The target is small nuclear ribonucleoprotein Sm D3 from Tremellomycetes, a core protein of the spliceosome. The site in question spans a helix near the start of the chain, a neighbouring beta strand and the stretch that follows that strand. The binder is a nanobody with three binding loops, CDR1, CDR2 and CDR3.

Target sequence: MANLGVPVKLLHESLGHVITVELKTGEMYRGKLMEAEDSLNIALREITVTARDGRVSQLEQVYIRGSMIRFIIVPDLLANAPM

Starting nanobody: QVQLQESGGGLVQAGGSLRLSCAASGNIFSFFAVGWYRQAPGKERELVASIYRGGSTDYADSVKGRFTISRDNAKNTVYLQMNSLKPEDTAVYYCAATPRRMIRVGGELRPLYDYWGQGTQVTVSS

Structure prediction before any mutation:
Amino acid sequence: MANLGVPVKLLHESLGHVITVELKTGEMYRGKLMEAEDSLNIALREITVTARDGRVSQLEQVYIRGSMIRFIIVPDLLANAPM
Amino acid sequence: QVQLQESGGGLVQAGGSLRLSCAASGNIFSFFAVGWYRQAPGKERELVASIYRGGSTDYADSVKGRFTISRDNAKNTVYLQMNSLKPEDTAVYYCAATPRRMIRVGGELRPLYDYWGQGTQVTVSS
């Protein structure tokens, strides 16, 4: 397997930290990563959603199918252990 | 703007070793991922090795056991140690880096590299 799942492992290392996910629809979800599956399905909490037109809204939780994801922006340096 | 500069390429006999360096104008240890790519004449650019800010590494099957990617945060530099070189390793080698982005392509997640170096030639004679 040429891609041995290192990016998925790094996503798991972001558990408990804030990430940003851009969907294929152009919406951006910024929230705390609570679950990450090997298939890239993820659960976020305390989310700020930015629509393609720039409108901002809030969600308490969301489950995002991996097939909808275009980009993931990982946290800045992980200076401390996960909370 | 971050600039990447490769060095350490050259001509070497098969079985020999070279160490490539990728020096950054910015803080390279803050990057999520740094990778080495290579491109042989008439071939597509291919990933050789990646190092992630958590210390994990990933290698192409063709170089596993022979190449080692590492970094020196004090020198702001990423290295590719290439041992047991073969003529098939002849290529221009490029350093690439991303501060934080991953992209989903073909159902897989991989780094989306924002910055690229100019390349350094590695030639392995038989």

All structures and binding outcomes here are computed, with no experimental measurements behind them. Residues are numbered sequentially along each chain, not by an antibody scheme. Each candidate is made from the best design so far and compared with it.

What happens when the binder takes Arg53 to Ser and Arg100 to Asp? Arg53 hydrogen-bonds to the backbone of target Pro75 and touches Leu77, while Arg100 lies along target Ile73, Val74 and Asp76, hydrogen-bonding to Val74.

Prediction: The candidate is a poorer predicted binder, and the starting design stays. It cannot be placed reliably on the target. Asp100 may repel target Asp76, though either change could be responsible.

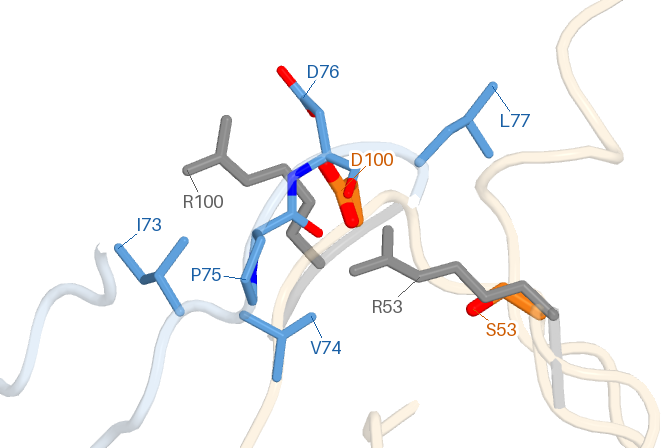
Arg53 to Ser and Arg100 to Asp, overlaid on the earlier pose beside target Ile73 through Leu77, with old side chains gray, new ones orange and target residues blue. Dashes in these pictures mark polar contacts in a single prediction; the text goes by what most predictions agree on, which may be fewer bonds.

What about Ser56 to Met in CDR2, where the serine rests against target Val6?

Prediction: Predicted binding is stronger, and Met56 is carried forward. It keeps the Val6 contact and also reaches target Leu10, so the longer side chain probably covers more of the helix.

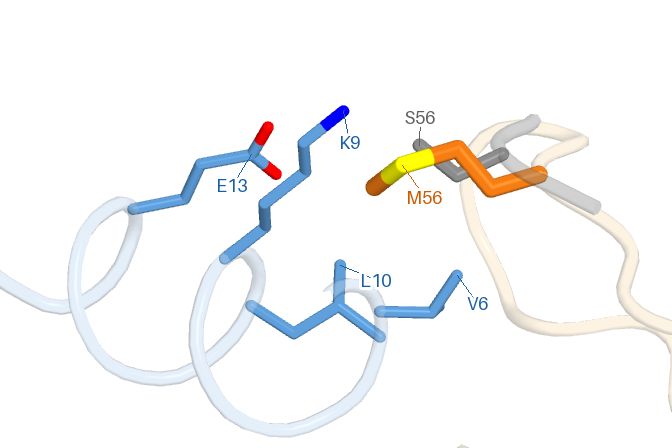
Ser56 to Met, with target Val6, Lys9, Leu10 and Glu13.

How do Met102 to Phe and Glu108 to Phe fare in CDR3? Met102 touches target Pro7 and Ile72 and pairs with the Ile72 backbone, while Glu108 only grazes target Met1.

Prediction: The candidate is far inferior by the score and is dropped. No dependable binding arrangement emerges. A rigid ring may not fit where flexible Met102 sits, but the two changes are not separated.

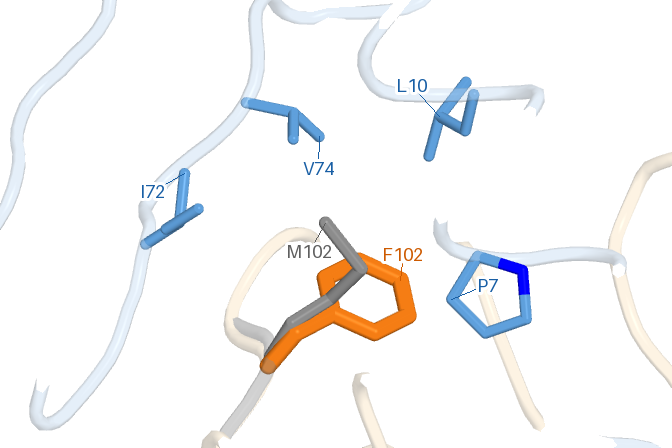
Met102 to Phe, with target Pro7, Leu10, Ile72 and Val74.

What comes of Asp114 to Glu, at a CDR3 position with no lasting target contact?

Prediction: The change is predicted to be helpful and is kept. Glu114 makes no lasting contact either. Binder Met56 now touches target Lys9, but the contacts do not clearly explain the gain.

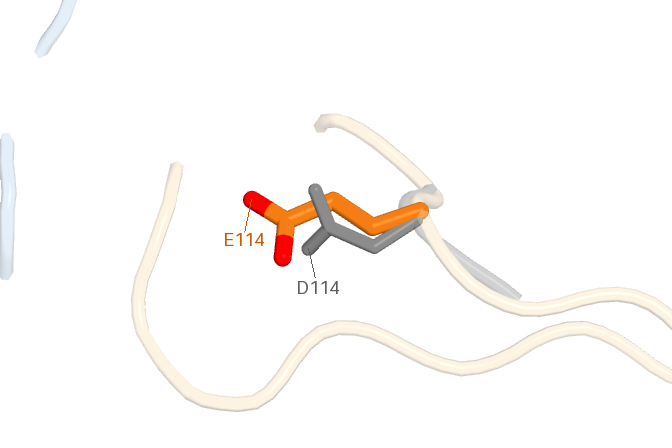
Asp114 to Glu, with no target residue near enough to draw.

What if CDR3 takes Arg110 to Met and Pro111 to Thr, where both old residues merely brush target Pro7?

Prediction: Predicted affinity is much lower, so neither is retained. The new residues still only brush Pro7. Binder Arg53 gains a salt bridge to target Asp76, but Arg53 and Arg100 each lose a hydrogen bond to the target backbone, and binder Tyr52 leaves Pro7. The original pair may help shape the loop.

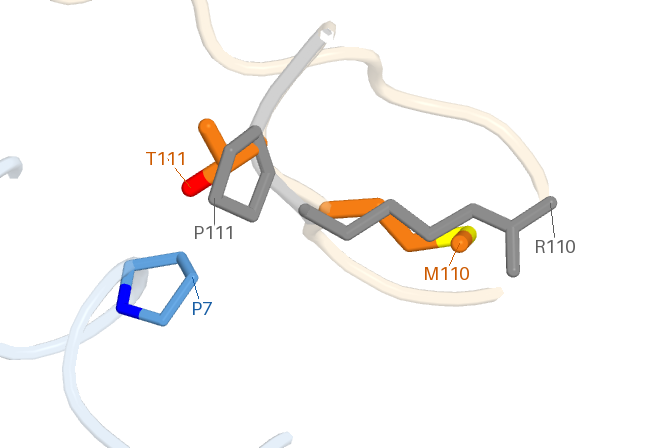
Arg110 to Met and Pro111 to Thr, with target Pro7.

How does Arg53 to Ser do alongside Arg104 to Pro? Binder Arg53 touches target Val74 and bonds to the Pro75 backbone. Arg104, in CDR3, lies against target Leu40, Gly66, Ser67 and Ile69, near positively charged Lys24, and hydrogen-bonds to the Gly66 and Arg70 backbones.

Prediction: The pair is predicted to be harmful and is set aside. Ser53 bonds to the backbone of target Leu78, and Pro104 keeps only Leu40 and Ile69. Proline has no backbone NH to donate, so losing the pairing with Arg70 plausibly contributes.

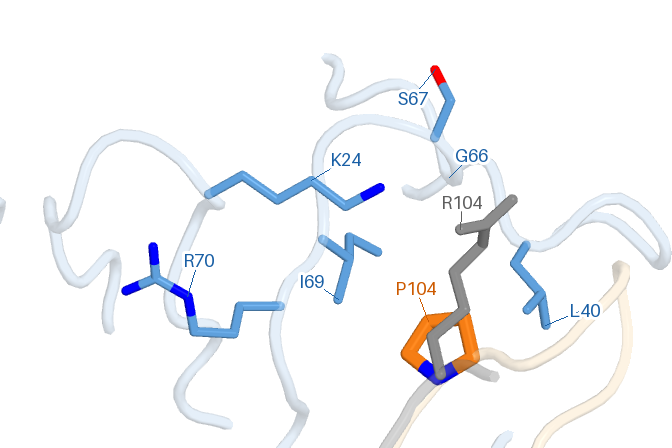
Arg104 to Pro, with target Lys24, Leu40, Ile69 and Arg70.

What about Ser30 to Arg in CDR1 with Gly54 to Asp in CDR2? Ser30 has no consistent contact, and Gly54 scarcely reaches target Met83.

Prediction: Predicted binding is weaker, and the candidate is dropped. Arg30 forms a salt bridge with target Asp76 and touches Leu78, but binder Phe32, Tyr52 and Arg53 each lose a contact. Replacing the flexible glycine may strain CDR2.

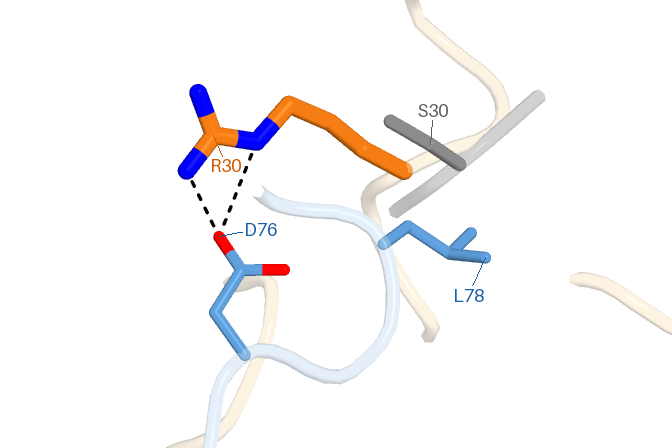
Ser30 to Arg beside target Asp76 and Leu78, with the old binder overlaid on the new pose.

And Ser30 to Arg with Phe32 to Leu? Ser30 has no regular partner, while Phe32, also in CDR1, sits on target Leu10 and Val74.

Prediction: This is a better predicted binder, and both changes stay. Arg30 again pairs with target Asp76, and the smaller Leu32 keeps both hydrophobic contacts. The charge pairing may help, though neither change is tested alone. The result also points toward Asp54 as the previous candidate's liability.

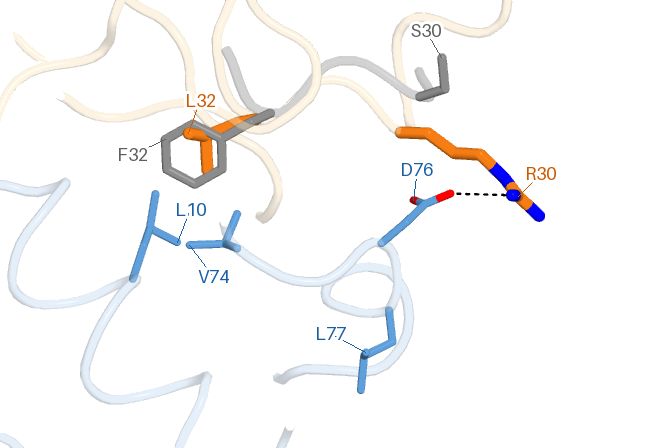
Ser30 to Arg and Phe32 to Leu, with target Leu10, Val74, Asp76 and Leu77.

What follows from Tyr52 to Leu in CDR2, where the ring covers target Val6, Pro7 and Leu10?

Prediction: The candidate is inferior by the score, so Tyr52 remains. Leu52 reaches only Leu10, and the binder shifts, with its Leu32 leaving target Val74 and its Met56 leaving Val6, although other contacts form. The broad ring probably helps seat the binder on the helix.

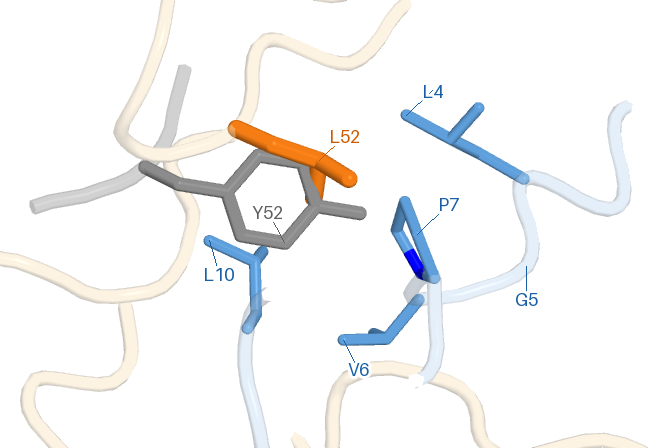
Tyr52 to Leu, with target Leu4 through Pro7 and Leu10.

How do Leu109 to Lys and Leu112 to Met fare in CDR3? Leu109 nestles among target Pro7, Leu11, Leu40 and Ile72, and Leu112 touches target Phe71.

Prediction: Predicted binding is far weaker, and both leucines stay. The candidate finds no convincing position on the target. Burying a lysine's charge among hydrophobic residues is the likely problem, though Met112 may share the blame.

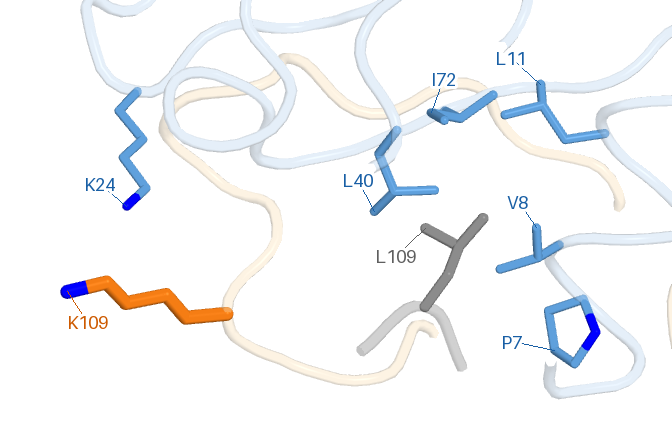
Leu109 to Lys, overlaid on the earlier pose among target Pro7, Leu11, Leu40 and Ile72.

What does Arg100 to Met do alone? This CDR3 arginine touches target Ile73 and hydrogen-bonds to the Val74 backbone through both its own backbone and its side chain.

Prediction: The result is a much poorer predicted binder, so Arg100 stays. Met100 keeps the backbone pairing and touches target Ile73 and Pro75, but the side-chain hydrogen bond is gone. Arginine's polar, positive tip probably suits this spot near target Asp76.

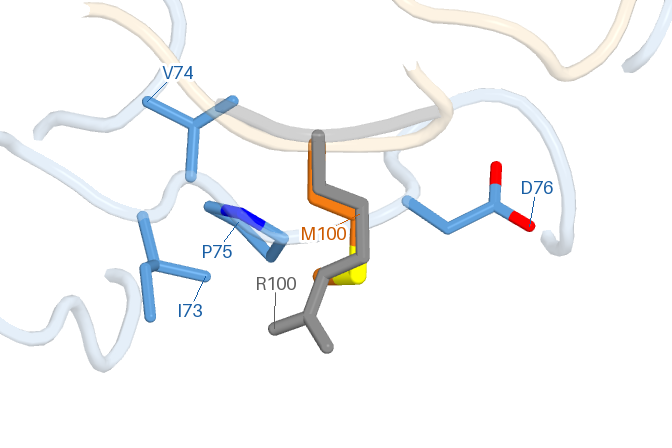
Arg100 to Met, with target Ile73 through Asp76.

What about Met56 to Glu, where the binder's methionine lies across target Val6, Lys9 and Leu10?

Prediction: The change is predicted to be harmless but brings no clear gain, so Met56 stays. Glu56 keeps Val6 and forms a salt bridge with Lys9, perhaps offsetting the lost Leu10 contact. Binder Arg100 also loses its side-chain bond to target Val74, suggesting that this bond alone does not explain the arginine's value.

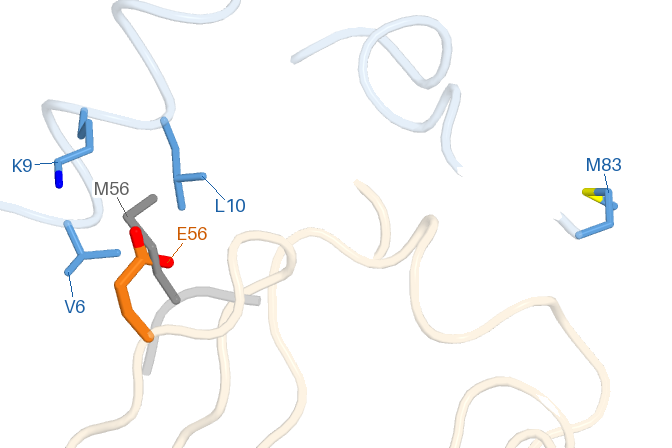
Met56 to Glu, with target Val6, Lys9, Leu10 and Met83.

What if CDR3 takes Arg101 to Lys and Arg104 to Ile? Arg101 touches target Ile73. Arg104 still lies against target Leu40, Gly66, Ser67 and Ile69, close to Lys24, and pairs with the Arg70 backbone.

Prediction: Predicted affinity is higher, and both are carried forward. Lys101 touches target Phe71 as well as Ile73. Ile104 rests on Leu40 and Ile69 and, unlike proline, preserves the Arg70 pairing. Removing a positive charge beside Lys24 may help, though Lys101 could also contribute.

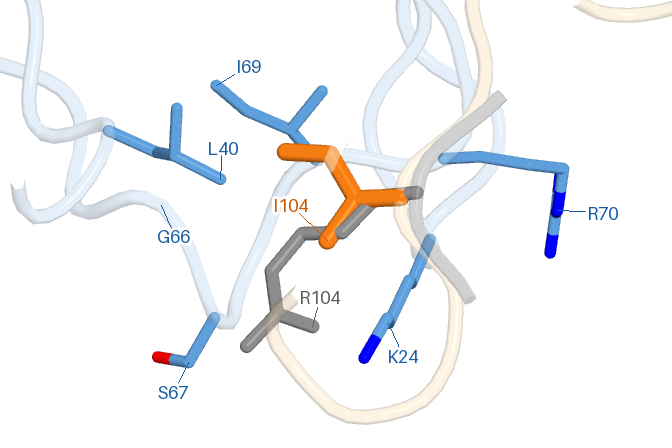
Arg104 to Ile, with target Lys24, Leu40, Ile69 and Arg70.

How does Leu112 to Phe fare, given that this CDR3 leucine now only skims target Phe71?

Prediction: The candidate is superior by the score and becomes the best design so far. Phe112 settles against Phe71, while binder Lys101 loses touch with target Ile73. The larger aromatic side chain probably fills the gap better.

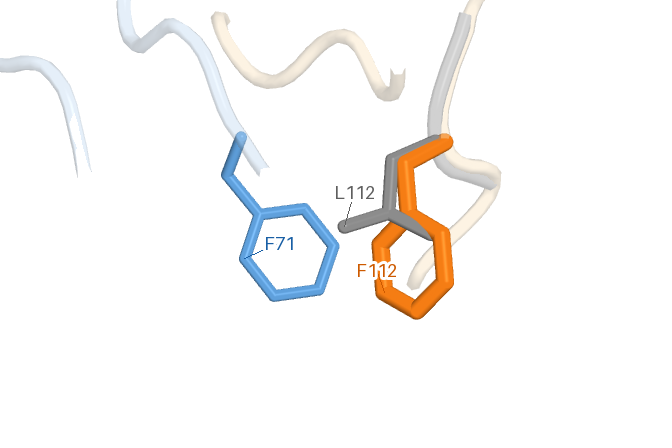
Leu112 to Phe, with target Phe71.

What about Phe112 to Met, replacing the ring that rests on target Phe71?

Prediction: Predicted affinity is lower, so Phe112 stays. Met112 still touches Phe71, and binder Lys101 moves from that residue to target Ile73. Contact between two rings seems to offer more than either methionine or leucine does.

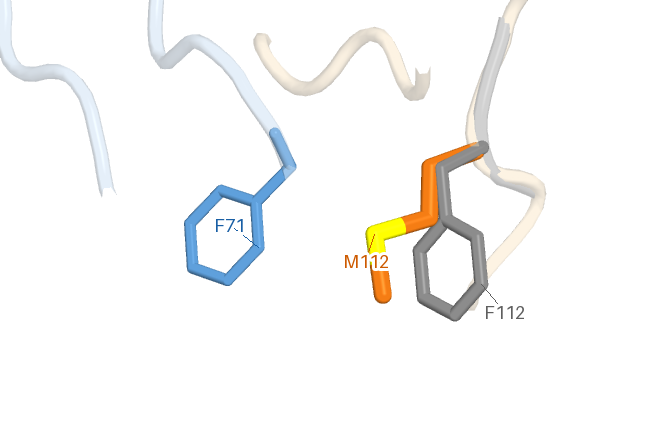
Phe112 to Met, with target Phe71.

What comes of Gly107 to Tyr in CDR3, where the glycine makes only glancing contact with target Leu40?

Prediction: The change is predicted to be very harmful, and Gly107 remains. No trustworthy model of the complex results. The loop may need glycine's flexibility here, or may lack room for a ring.

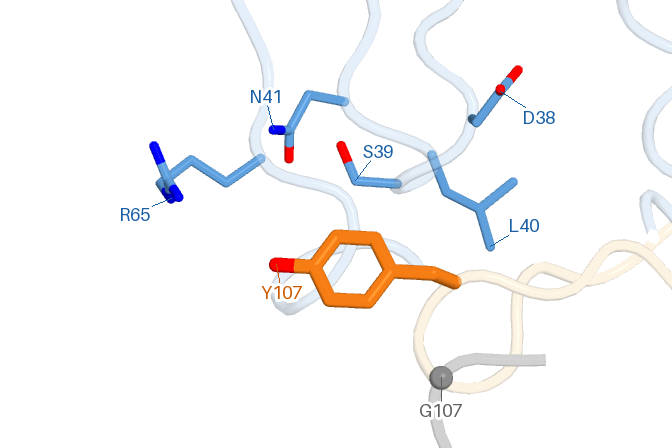
Gly107 to Tyr, overlaid on the earlier pose near target Asp38 through Asn41 and Arg65.

The best design overall carries Ser30 to Arg, Phe32 to Leu, Ser56 to Met, Arg101 to Lys, Arg104 to Ile, Leu112 to Phe and Asp114 to Glu. It is a far better predicted binder than the start, with a confidently modelled interface.

Its sequence: QVQLQESGGGLVQAGGSLRLSCAASGNIFRFLAVGWYRQAPGKERELVASIYRGGMTDYADSVKGRFTISRDNAKNTVYLQMNSLKPEDTAVYYCAATPRKMIIVGGELRPFYEYWGQGTQVTVSS

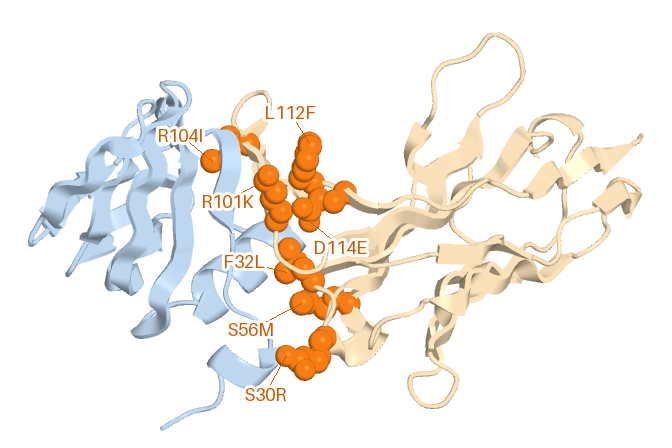
The whole final complex, with the target pale blue, the binder pale orange and side chains that differ from the start as orange spheres.

What, then, does this target want from a binder? The predictions favor a CDR3 that runs along the target's strand, with binder positions 100, 102 and 104 pairing backbone to backbone with target Val74, Ile72 and Arg70. They favor arginine at 100 and an aromatic ring at 112 against target Phe71. The best design also presents nonaromatic hydrophobic side chains at 102, 104 and 109 to the patch around target Pro7, Leu11 and Leu40, although that evidence comes from paired changes.

Against the target's helix, the predictions favor tyrosine at binder position 52 and a long side chain at 56, either methionine or glutamate. In CDR1 they favor the combination of Arg30, facing target Asp76, and Leu32, on target Leu10 and Val74.

They argue against replacing binder Arg100, shrinking Tyr52 or putting a bulky residue at 107. Less certainly, since these changes come in pairs, they disfavor a charge at 109, proline at 104, rings at 102 and 108, aspartate at 54 and replacing Arg110 and Pro111. Even loop residues that hardly meet the target can matter greatly to predicted binding.